# A helical minibinder against a CbrC family protein

A loop tryptophan was the most distinctive residue of this site on a CbrC family protein from Pseudomonadota. Nearby lay acidic side chains and a second loop bearing two tyrosines.

Target sequence: MNPDTLIPLVEAADALDSNSRLLRMFELEPLIAAEPDSPEKHRVLARVYAALGRYQSAFTHFQAAANRQDPQERADFAYLQNLAQSYGDDKQRAERPLPITPELKASLPAFKYCPDPLASGIFRTQEKAVACDCCQRDTHVFYTHPFYSYDDINALCPECIAGGRAAEELEGEFVIRDDVSQAIGKAQQDELCLRTPSYSSWQEAQWADHCGDYCAFVGYAGWEDLQRQGIAEGIEWLGSQPETEERLYIRSSGSMVGCLFRCLHCGQHILHVDLD

Starting binder, 94 residues: MDEIERFMEKLRKILKKLKLDEETIEQIMEVIEEIFEEVEESDDDEKTDKKLIRRFRSELSKIEGFSFEDKRELRNQVYFFVRVLRREKKKKDD

This is the structural model for those sequences.
């Protein structure tokens, strides 16, 4: 593999959902590590190891490639140094995920308000099974957060969410009931708060409603992707609307995140912008 | 069990799962306890709760050694407990 092409491969992975991106980083690591040493190799491996939760390895490579004259790289240096000191290579080490296939998607229960939890990154996957904290069965597809209860959880299987068993037995909510529209009926509130996996957000999660019902969470979205899909022109905003110039900073991840919803009754897209 | 004590137990478990050292955990727990005490002493007001959570986020930003994503999840859990404390205060006032 040519070192000059390594940065585009890692950058292309940024366009993937979080599960597929993580799998891609596992695939790229041995290929890039096998290349001859170069400053570009170190720069790319720093990003790869950080994504894998191997923070000592990431920091070591970052040091080999960093331009300390660049203020952003100095900030990144301090951040990564602190993570390496706290976690090393092992305490936050990622596990290898599964590829997202149509067969895997078809194996999941239906979720009215979160119709594609794998593609949206709401569910995680793992080759190594984990035990569901509700039913105790091993699962390769699971949910980790948010879940609002007195009990901490590590993993919930999709069936325990969809069936409402997790919310009932662990006495929790996936979406805080106080924060959703109270004009919509109790049955729909129960479906959303007790039987729907939720998205993660920087601020308190908001859930769009339209046409007398809650909307479906489609996924995280960048503004340029919404423009490319033809969605941006007719978008409705949940809450504050950023200035036109600021919209270019809306990404599917990072500090300014687009959270895309779609009305189940008319198809209207609604965008919530979640800020760090 | 006292609602705040139950929340503090859960939040401590979350912080230990993140494998932060004990000094860092105690620093975070002191800030959280302060937030909960202010909730108990204040009226239920959305503006007040958002201000408290913004302050908590600001305090977390000063703490090194854990990721932006973990800070986000911790903040969201603290916000939930603020909402639960508000629910419980209304029940007692009835």
């Amino acid at each position: 593999m040519n070192p000059d092409t390594l940065i585009p491969l890692v950058e292309a992975a940024d366009a993937l959902d979080s599960n597929s991106r993580l799998l891609r980083m596992f695939e790229l690591e041995p290929l890039i590590a096998a290349e001859p040493d170069s400053p570009e190799k170190h720069r790319v491996l720093a990003r790869v190891y950080a994504a894998l939760g191997r923070y000592q390895s990431a920091f070591t490579h970052f040091q080999a490639a960093a331009n300390r004259q660049d203020p952003q790289e100095r900030a990144d240096f301090a951040y990564l140094q602190n993570l390496a000191q706290s976690y090393g290579d092992d305490k936050q080490r990622a596990e290898r995920p599964l590829p997202i296939t149509p067969e895997l998607k078809a194996s999941l229960p239906a979720f009215k308000y979160c119709p594609d939890p794998l593609a949206s990154g709401i569910f995680r996957t793992q080759e190594k099974a984990v035990a569901c904290d509700c039913c105790q069965r091993d699962t390769h597809v699971f949910y980790t957060h948010p879940f609002y209860s007195y009990d901490d959880i590590n993993a919930l299987c999709p069936e325990c969410i969809a069936g409402g068993r997790a919310a009932e037995e662990l006495e929790g909510e996936f979406v805080i009931r106080d924060d959703v529209s109270q004009a919509i009926g109790k049955a729909q509130q129960d479906e959303l708060c007790l039987r729907t996996p939720s998205y993660s957000s920087w601020q308190e999660a908001q859930w769009a409603d339209h046409c007398g019902d809650y909307c479906a969470f489609v996924g995280y979205a960048g503004w340029e992707d919404l423009q490319r899909q033809g969605i941006a022109e007719g978008i409705e905003w949940l809450g504050s609307q950023p200035e036109t110039e600021e919209r270019l900073y809306i990404r599917s991840s990072g500090s300014m995140v687009g959270c895309l919803f779609r009305c189940l009754h008319c198809g209207q897209h609604i965008l919530h912008v979640d800020l760090d | 069990m006292d609602e705040i004590e139950r929340f503090m137990e859960k939040l401590r478990k979350i912080l230990k799962k993140l494998k932060l050292d004990e000094e860092t955990i105690e620093q975070i727990m002191e800030v959280i306890e302060e937030i909960f005490e202010e909730v108990e002493e204040s009226d239920d007001d959305e503006k007040t709760d958002k201000k408290l959570i913004r302050r908590f986020r600001s305090e977390l930003s000063k703490i090194e050694g854990f990721s932006f994503e973990d800070k986000r999840e911790l903040r969201n859990q603290v916000y939930f407990f603020v909402r639960v404390l508000r629910r419980e205060k209304k029940k007692k006032d009835d």

All structures and all shifts in binding described here were predicted by computation, and none was confirmed by measurement.

At the start, binder helix 1 lay against target Tyr150, while helix 4 ran from target Trp202 past Tyr148 to Asp178. Each step altered the binder, beginning from the best design so far.

## Step 1: F66L and R75E

The pair F66L and R75E was computed to be roughly neutral and was not kept. In binder helix 4, Arg75 had hydrogen-bonded to the backbone of target Trp202 and Gln203, whereas glutamate found no lasting partner. Loop residue 66 lost its faint contact with target Leu83 and Tyr87. The contacts did not explain why these losses were tolerated.

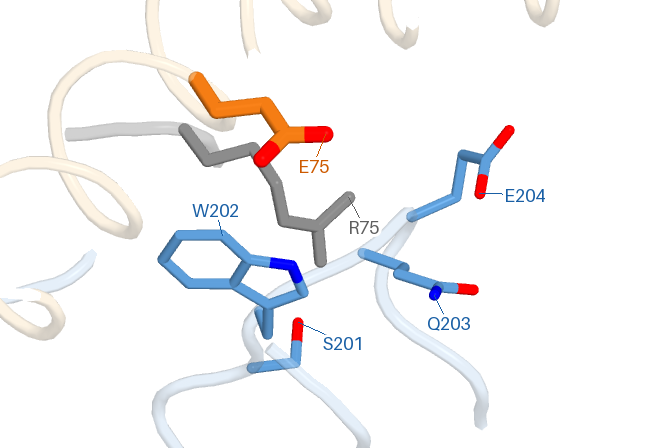
R75E beside target Trp202 and Gln203, with the old side chain gray, the new one orange and target residues blue. Only one of the repeated predictions is pictured each time, with dashes for its possible hydrogen bonds; the description keeps to bonds found in a majority of the models.

## Step 2: E73S and F80L

Together, E73S and F80L were predicted to impair binding greatly and were dropped. In helix 4, Glu73 had rested against target His145, and Phe80 against target Tyr148, Ser149 and Ile176. The variant could not be placed reliably on the target. Leucine may have covered that surface less well than an aromatic ring, but its effect was not isolated.

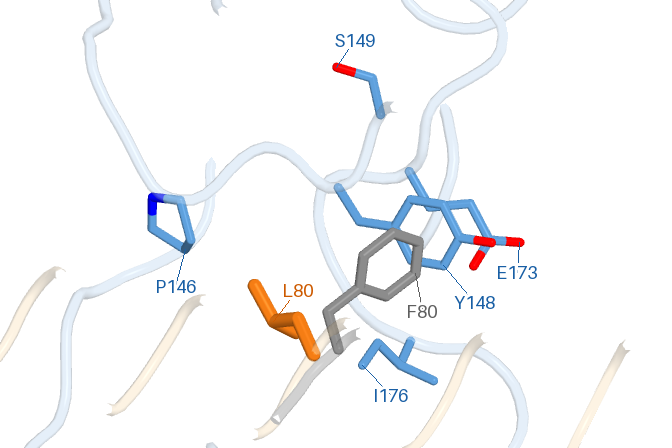
F80L with target Tyr148, Ser149 and Ile176.

## Step 3: K17M, E73D and R87M

The design with K17M, E73D and R87M was far inferior by the score and was discarded. Lys17 in helix 1 had formed a salt bridge with target Asp152, as had Arg87 in helix 4 with target Glu173 and Asp178. Uncharged methionines could not replace those bridges, a plausible cost, although the side chain facing target His145 was also shortened. No trustworthy complex emerged.

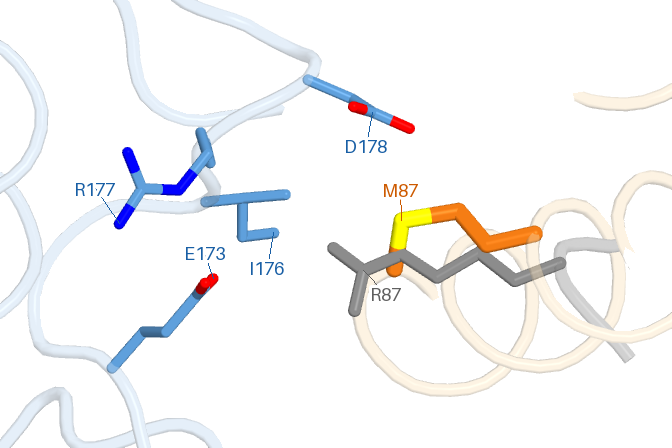
R87M near target Glu173 and Asp178.

## Step 4: R6K and S67Y

Combining R6K with S67Y was computed to be unfavorable, so the starting design stood. Lys6 in helix 1 still touched target Tyr150. The binder's new loop tyrosine hydrogen-bonded to target Tyr55 and lay against target Leu83 and Tyr87, but binder Phe68 lost contact with target Tyr79. The added contacts may have come at the expense of the neighboring fit.

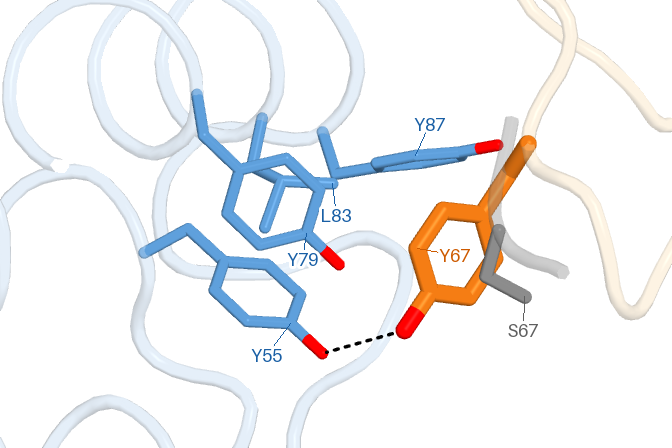
S67Y among target Tyr55, Tyr79, Leu83 and Tyr87.

## Step 5: F7M and F80N

F7M with F80N was predicted to impair binding severely, and neither was retained. Phe7 in helix 1 had leaned on target Tyr150, so two rings facing the same target loop disappeared together, and the binder's placement became uncertain. Small, polar asparagine was probably a poor substitute for Phe80, though either change could have been responsible.

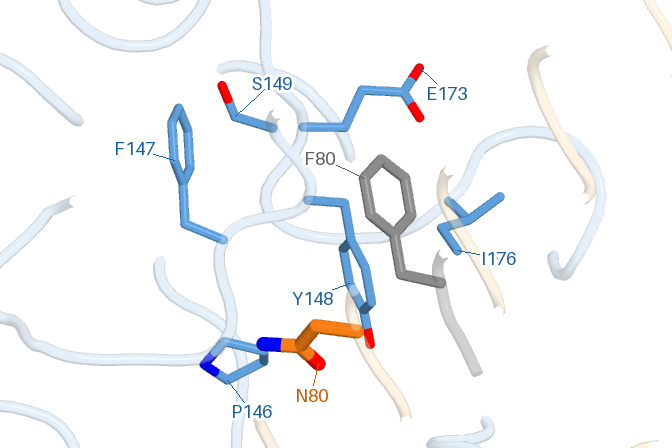
F80N alongside target Tyr148, Ser149 and Ile176.

## Step 6: E3L and R72M

E3L and R72M were predicted to improve binding, and both were carried forward. Leu3 in helix 1 gave up glutamate's hydrogen bond to target Tyr150 but stayed against the ring. Met72 in helix 4 kept contact with target Trp202 while leaving Ser201. Nonpolar side chains may have suited these aromatic surfaces because they avoided the cost of partly burying a charge. Binder Arg75 also gained a salt bridge to target Glu204, and binder Asn76 a hydrogen bond to that residue's backbone.

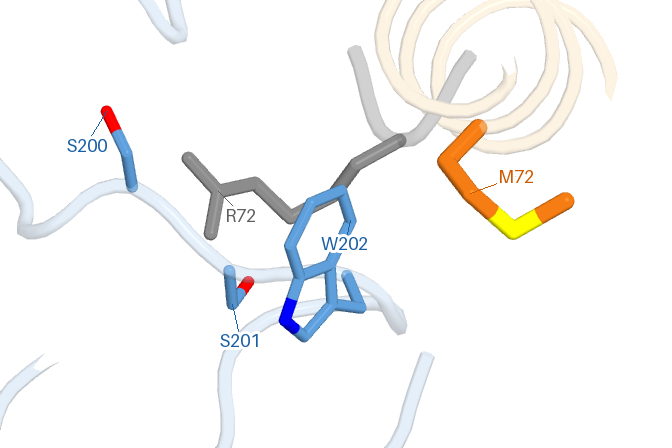
R72M next to target Ser200, Ser201 and Trp202.

## Step 7: R57N and R87E

The changes R57N and R87E were computed to be strongly unfavorable and were set aside. Arg57 in helix 3 had hydrogen-bonded to the backbone of target Asp276, while asparagine only grazed target Gln203. Glu87 lost the bridges to target Glu173 and Asp178 and put a negative charge near the latter. Repulsion probably contributed.

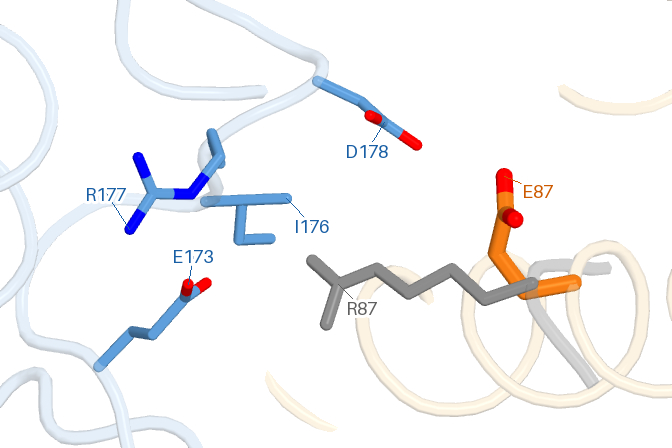
R87E with target Glu173 and Asp178.

## Step 8: F68D, E69Q and N73's introduction by E73N

With F68D, E69Q and E73N, the binder was superior by the score and became the best design so far. All three sat in helix 4. Asp68 still touched target Trp202, Gln69 moved from that ring to target His145 and hydrogen-bonded to target Ser200, and Asn73 settled more fully against His145. Binder Arg57 now formed a salt bridge with target Asp276, which Phe68 had previously contacted. Neutral amides may have fitted near the histidine better than acids, but no change could be credited alone.

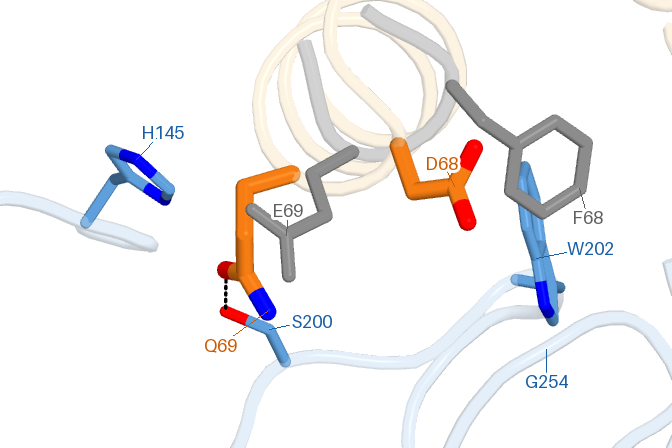
E69Q and F68D near target His145, Ser200 and Trp202, with the old binder superimposed on the new pose.

## Step 9: R6K and R75F

R6K plus R75F was predicted to leave binding about the same and was not adopted. Lys6 stayed on target Tyr150 without arginine's bridge to Asp151. Phe75 exchanged polar contacts with target Gln203 and Glu204 for packing against Trp202, and binder Arg57 lost its salt bridge. Contact between the aromatic rings may have offset those losses.

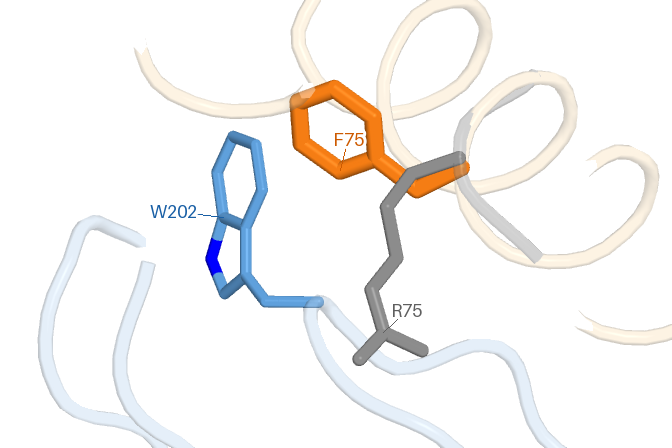
R75F beside target Trp202, with the old binder overlaid on the new pose.

## Step 10: Q77L and R87Q

Introducing Q77L and R87Q gave a far inferior design by the score, which was rejected. Gln77 in helix 4 had hydrogen-bonded to the backbone of target Phe147, something a leucine side chain cannot do. Gln87 lacked the charge that had paired with target Asp178. Either loss could have mattered, and there was no dependable bound structure to inspect.

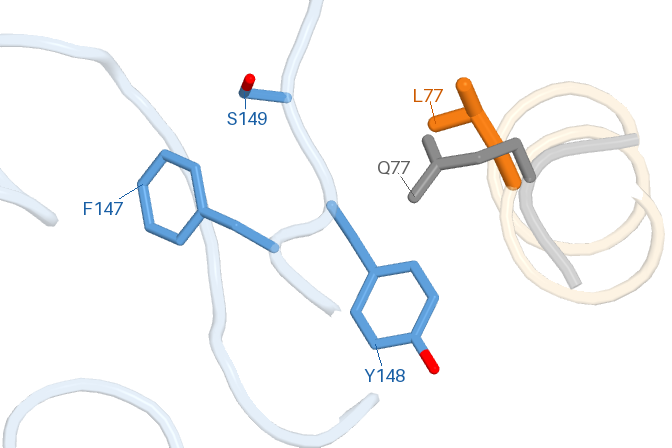
Q77L by target Phe147, Tyr148 and Ser149.

## Step 11: R75M and R83H

R75M and R83H were predicted to impair binding and were left behind. Met75 merely brushed target Trp202, giving up Gln203 and Glu204. Further along helix 4, His83 touched target Ile176 and hydrogen-bonded to Asp178, replacing arginine's bridges to target Asp178 and Asp179. Because earlier variants had tolerated losing Arg75, the mostly uncharged histidine seemed the likelier cause.

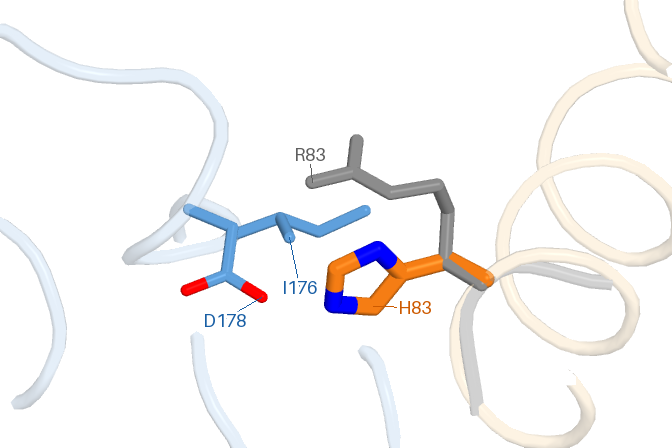
R83H with target Ile176 and Asp178, the old binder being superimposed on the new pose.

## Step 12: K51R and Y79R

The combination of K51R and Y79R was computed to be favorable and became the best design so far. Position 51 in helix 3 made no persistent target contact before or after. In helix 4, binder Tyr79 had touched target Ile176 and Glu204 and hydrogen-bonded to Asp179. Arginine instead bonded to the backbone of target Trp202, lay along Gln203 and formed a salt bridge with Glu204. Binder Arg75 switched to target Trp202 and Asp276. This rearrangement, which gave both arginines an acidic partner, was a likely source of the gain.

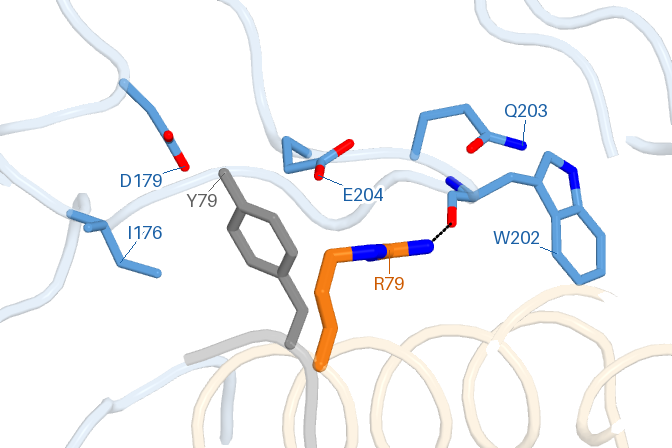
Y79R among target Asp179, Trp202, Gln203 and Glu204.

## Step 13: M72V, N76M and R79Y

M72V, N76M and R79Y were together predicted to impair binding greatly, and none was kept. The shorter Val72 reached target Trp202 but no longer Ser200 or Ser201. Met76 added packing on target Gln203 and Glu204 but lost asparagine's hydrogen bond to the Ser201 backbone. Binder Tyr79 returned to its former contacts. The binder also shifted, perhaps because backbone bonds that had positioned helix 4 were gone.

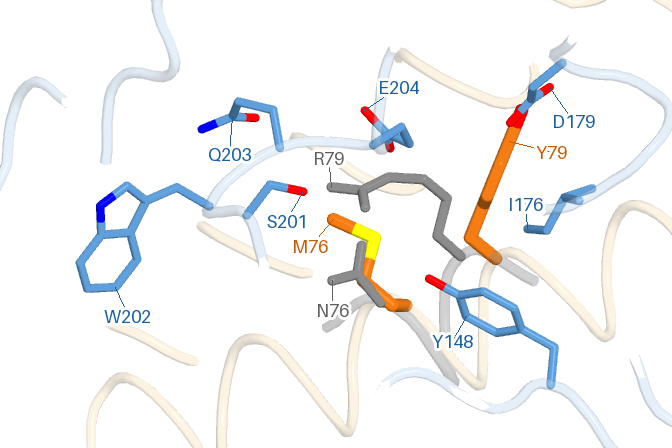
N76M and R79Y with target Tyr148, Asp179, Ser201 and Glu204.

## Step 14: R6K and Q77M

Pairing R6K with Q77M was computed to be highly unfavorable, and both were dropped. Met77 lay against target Tyr148 but lacked the hydrogen bond to the Phe147 backbone. Lys6 again lost the bridge to target Asp151. Since R6K had been part of a neutral pair in step 9, the missing backbone bond was the more probable explanation.

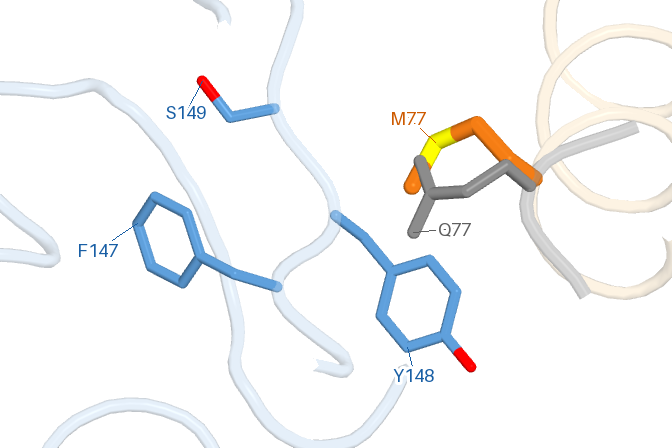
Q77M near target Phe147, Tyr148 and Ser149.

## Step 15: N73Y and R79Y

By the score, the variant with N73Y and R79Y was far inferior, and it was not retained. Tyr73 left target His145 to hydrogen-bond with Asp152, while binder Tyr79 gave up arginine's bonds to target Trp202 and Glu204. The binder moved, and its Gln69 lost the bond to target Ser200. A bulky ring at 73 may have fitted poorly, compounding the reversion at 79.

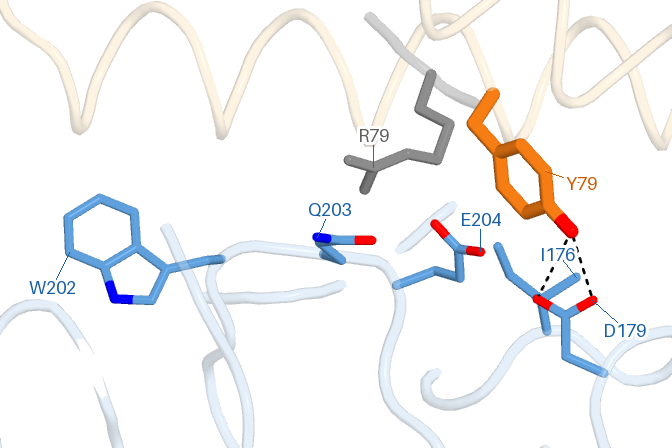
R79Y beside target Ile176, Asp179, Trp202 and Glu204.

## Step 16: F66L, K71D and R83K

F66L, K71D and R83K were computed to be about neutral and were not carried forward. Loop residue 66 had no stable target contact in either form, and Asp71 in helix 4 touched target Trp202 as lysine had. Lys83 preserved the bridge to target Asp179 and added one to Glu204, suggesting that either positive side chain could serve there.

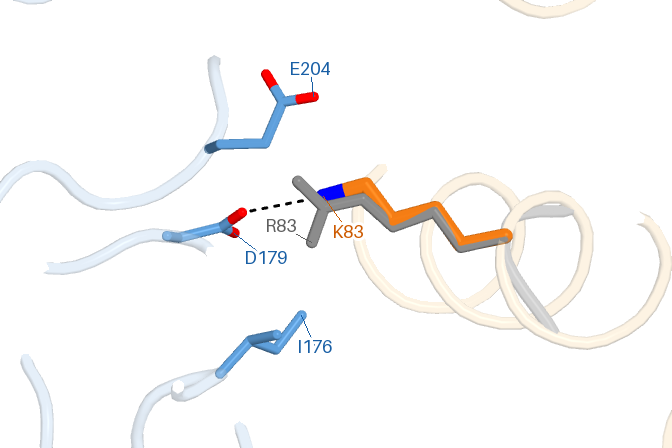
R83K with target Ile176, Asp179 and Glu204.

## The final design

The best design overall came from step 12 and was far superior to the start by the score, with a confidently predicted interface. It carried E3L, K51R, F68D, E69Q, R72M, E73N and Y79R.

Final sequence: MDLIERFMEKLRKILKKLKLDEETIEQIMEVIEEIFEEVEESDDDEKTDKRLIRRFRSELSKIEGFSDQDKMNLRNQVRFFVRVLRREKKKKDD

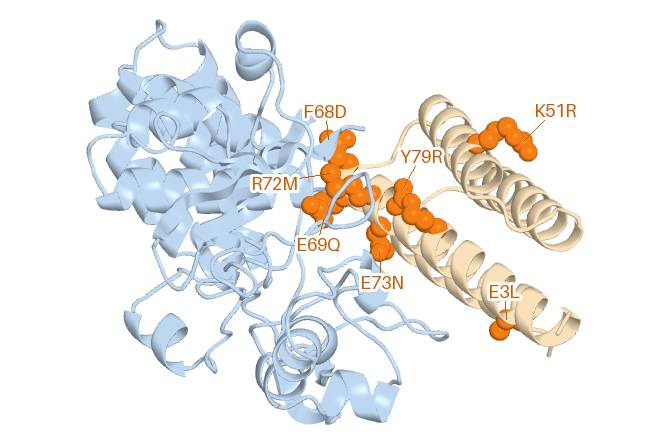
The whole final complex, with the target pale blue, the binder pale orange and side chains that differ from the start as orange spheres.

## What the predictions favored

Because changes always came in groups, preferences at single positions remained inferences. The predictions favored helix 4 as the main contact surface, with helix 1 in support. Target aromatics were met by nonpolar binder side chains: Leu3 and Phe7 on Tyr150, Met72 on Trp202, and Phe80 on Tyr148. Binder amides were favored at 69 and 73, beside target His145, and at 76 and 77, where they bonded to the target backbone at Ser201 and Phe147.

The target's acids called for positive binder residues: Lys17 at Asp152, Arg57 at Asp276, Arg79 at Glu204, and arginine or lysine at 83 near Asp179. Every variant lacking binder Arg87 also fared much worse, although that residue was not among the final contacts. Binder positions 66, 71 and 75 appeared more forgiving.

The predictions argued against placing an acid near target Asp178, shrinking binder Phe80, restoring tyrosine at binder position 79, or exchanging the amides at 73, 76 and 77 for aromatic or nonpolar side chains, even where these offered new contacts.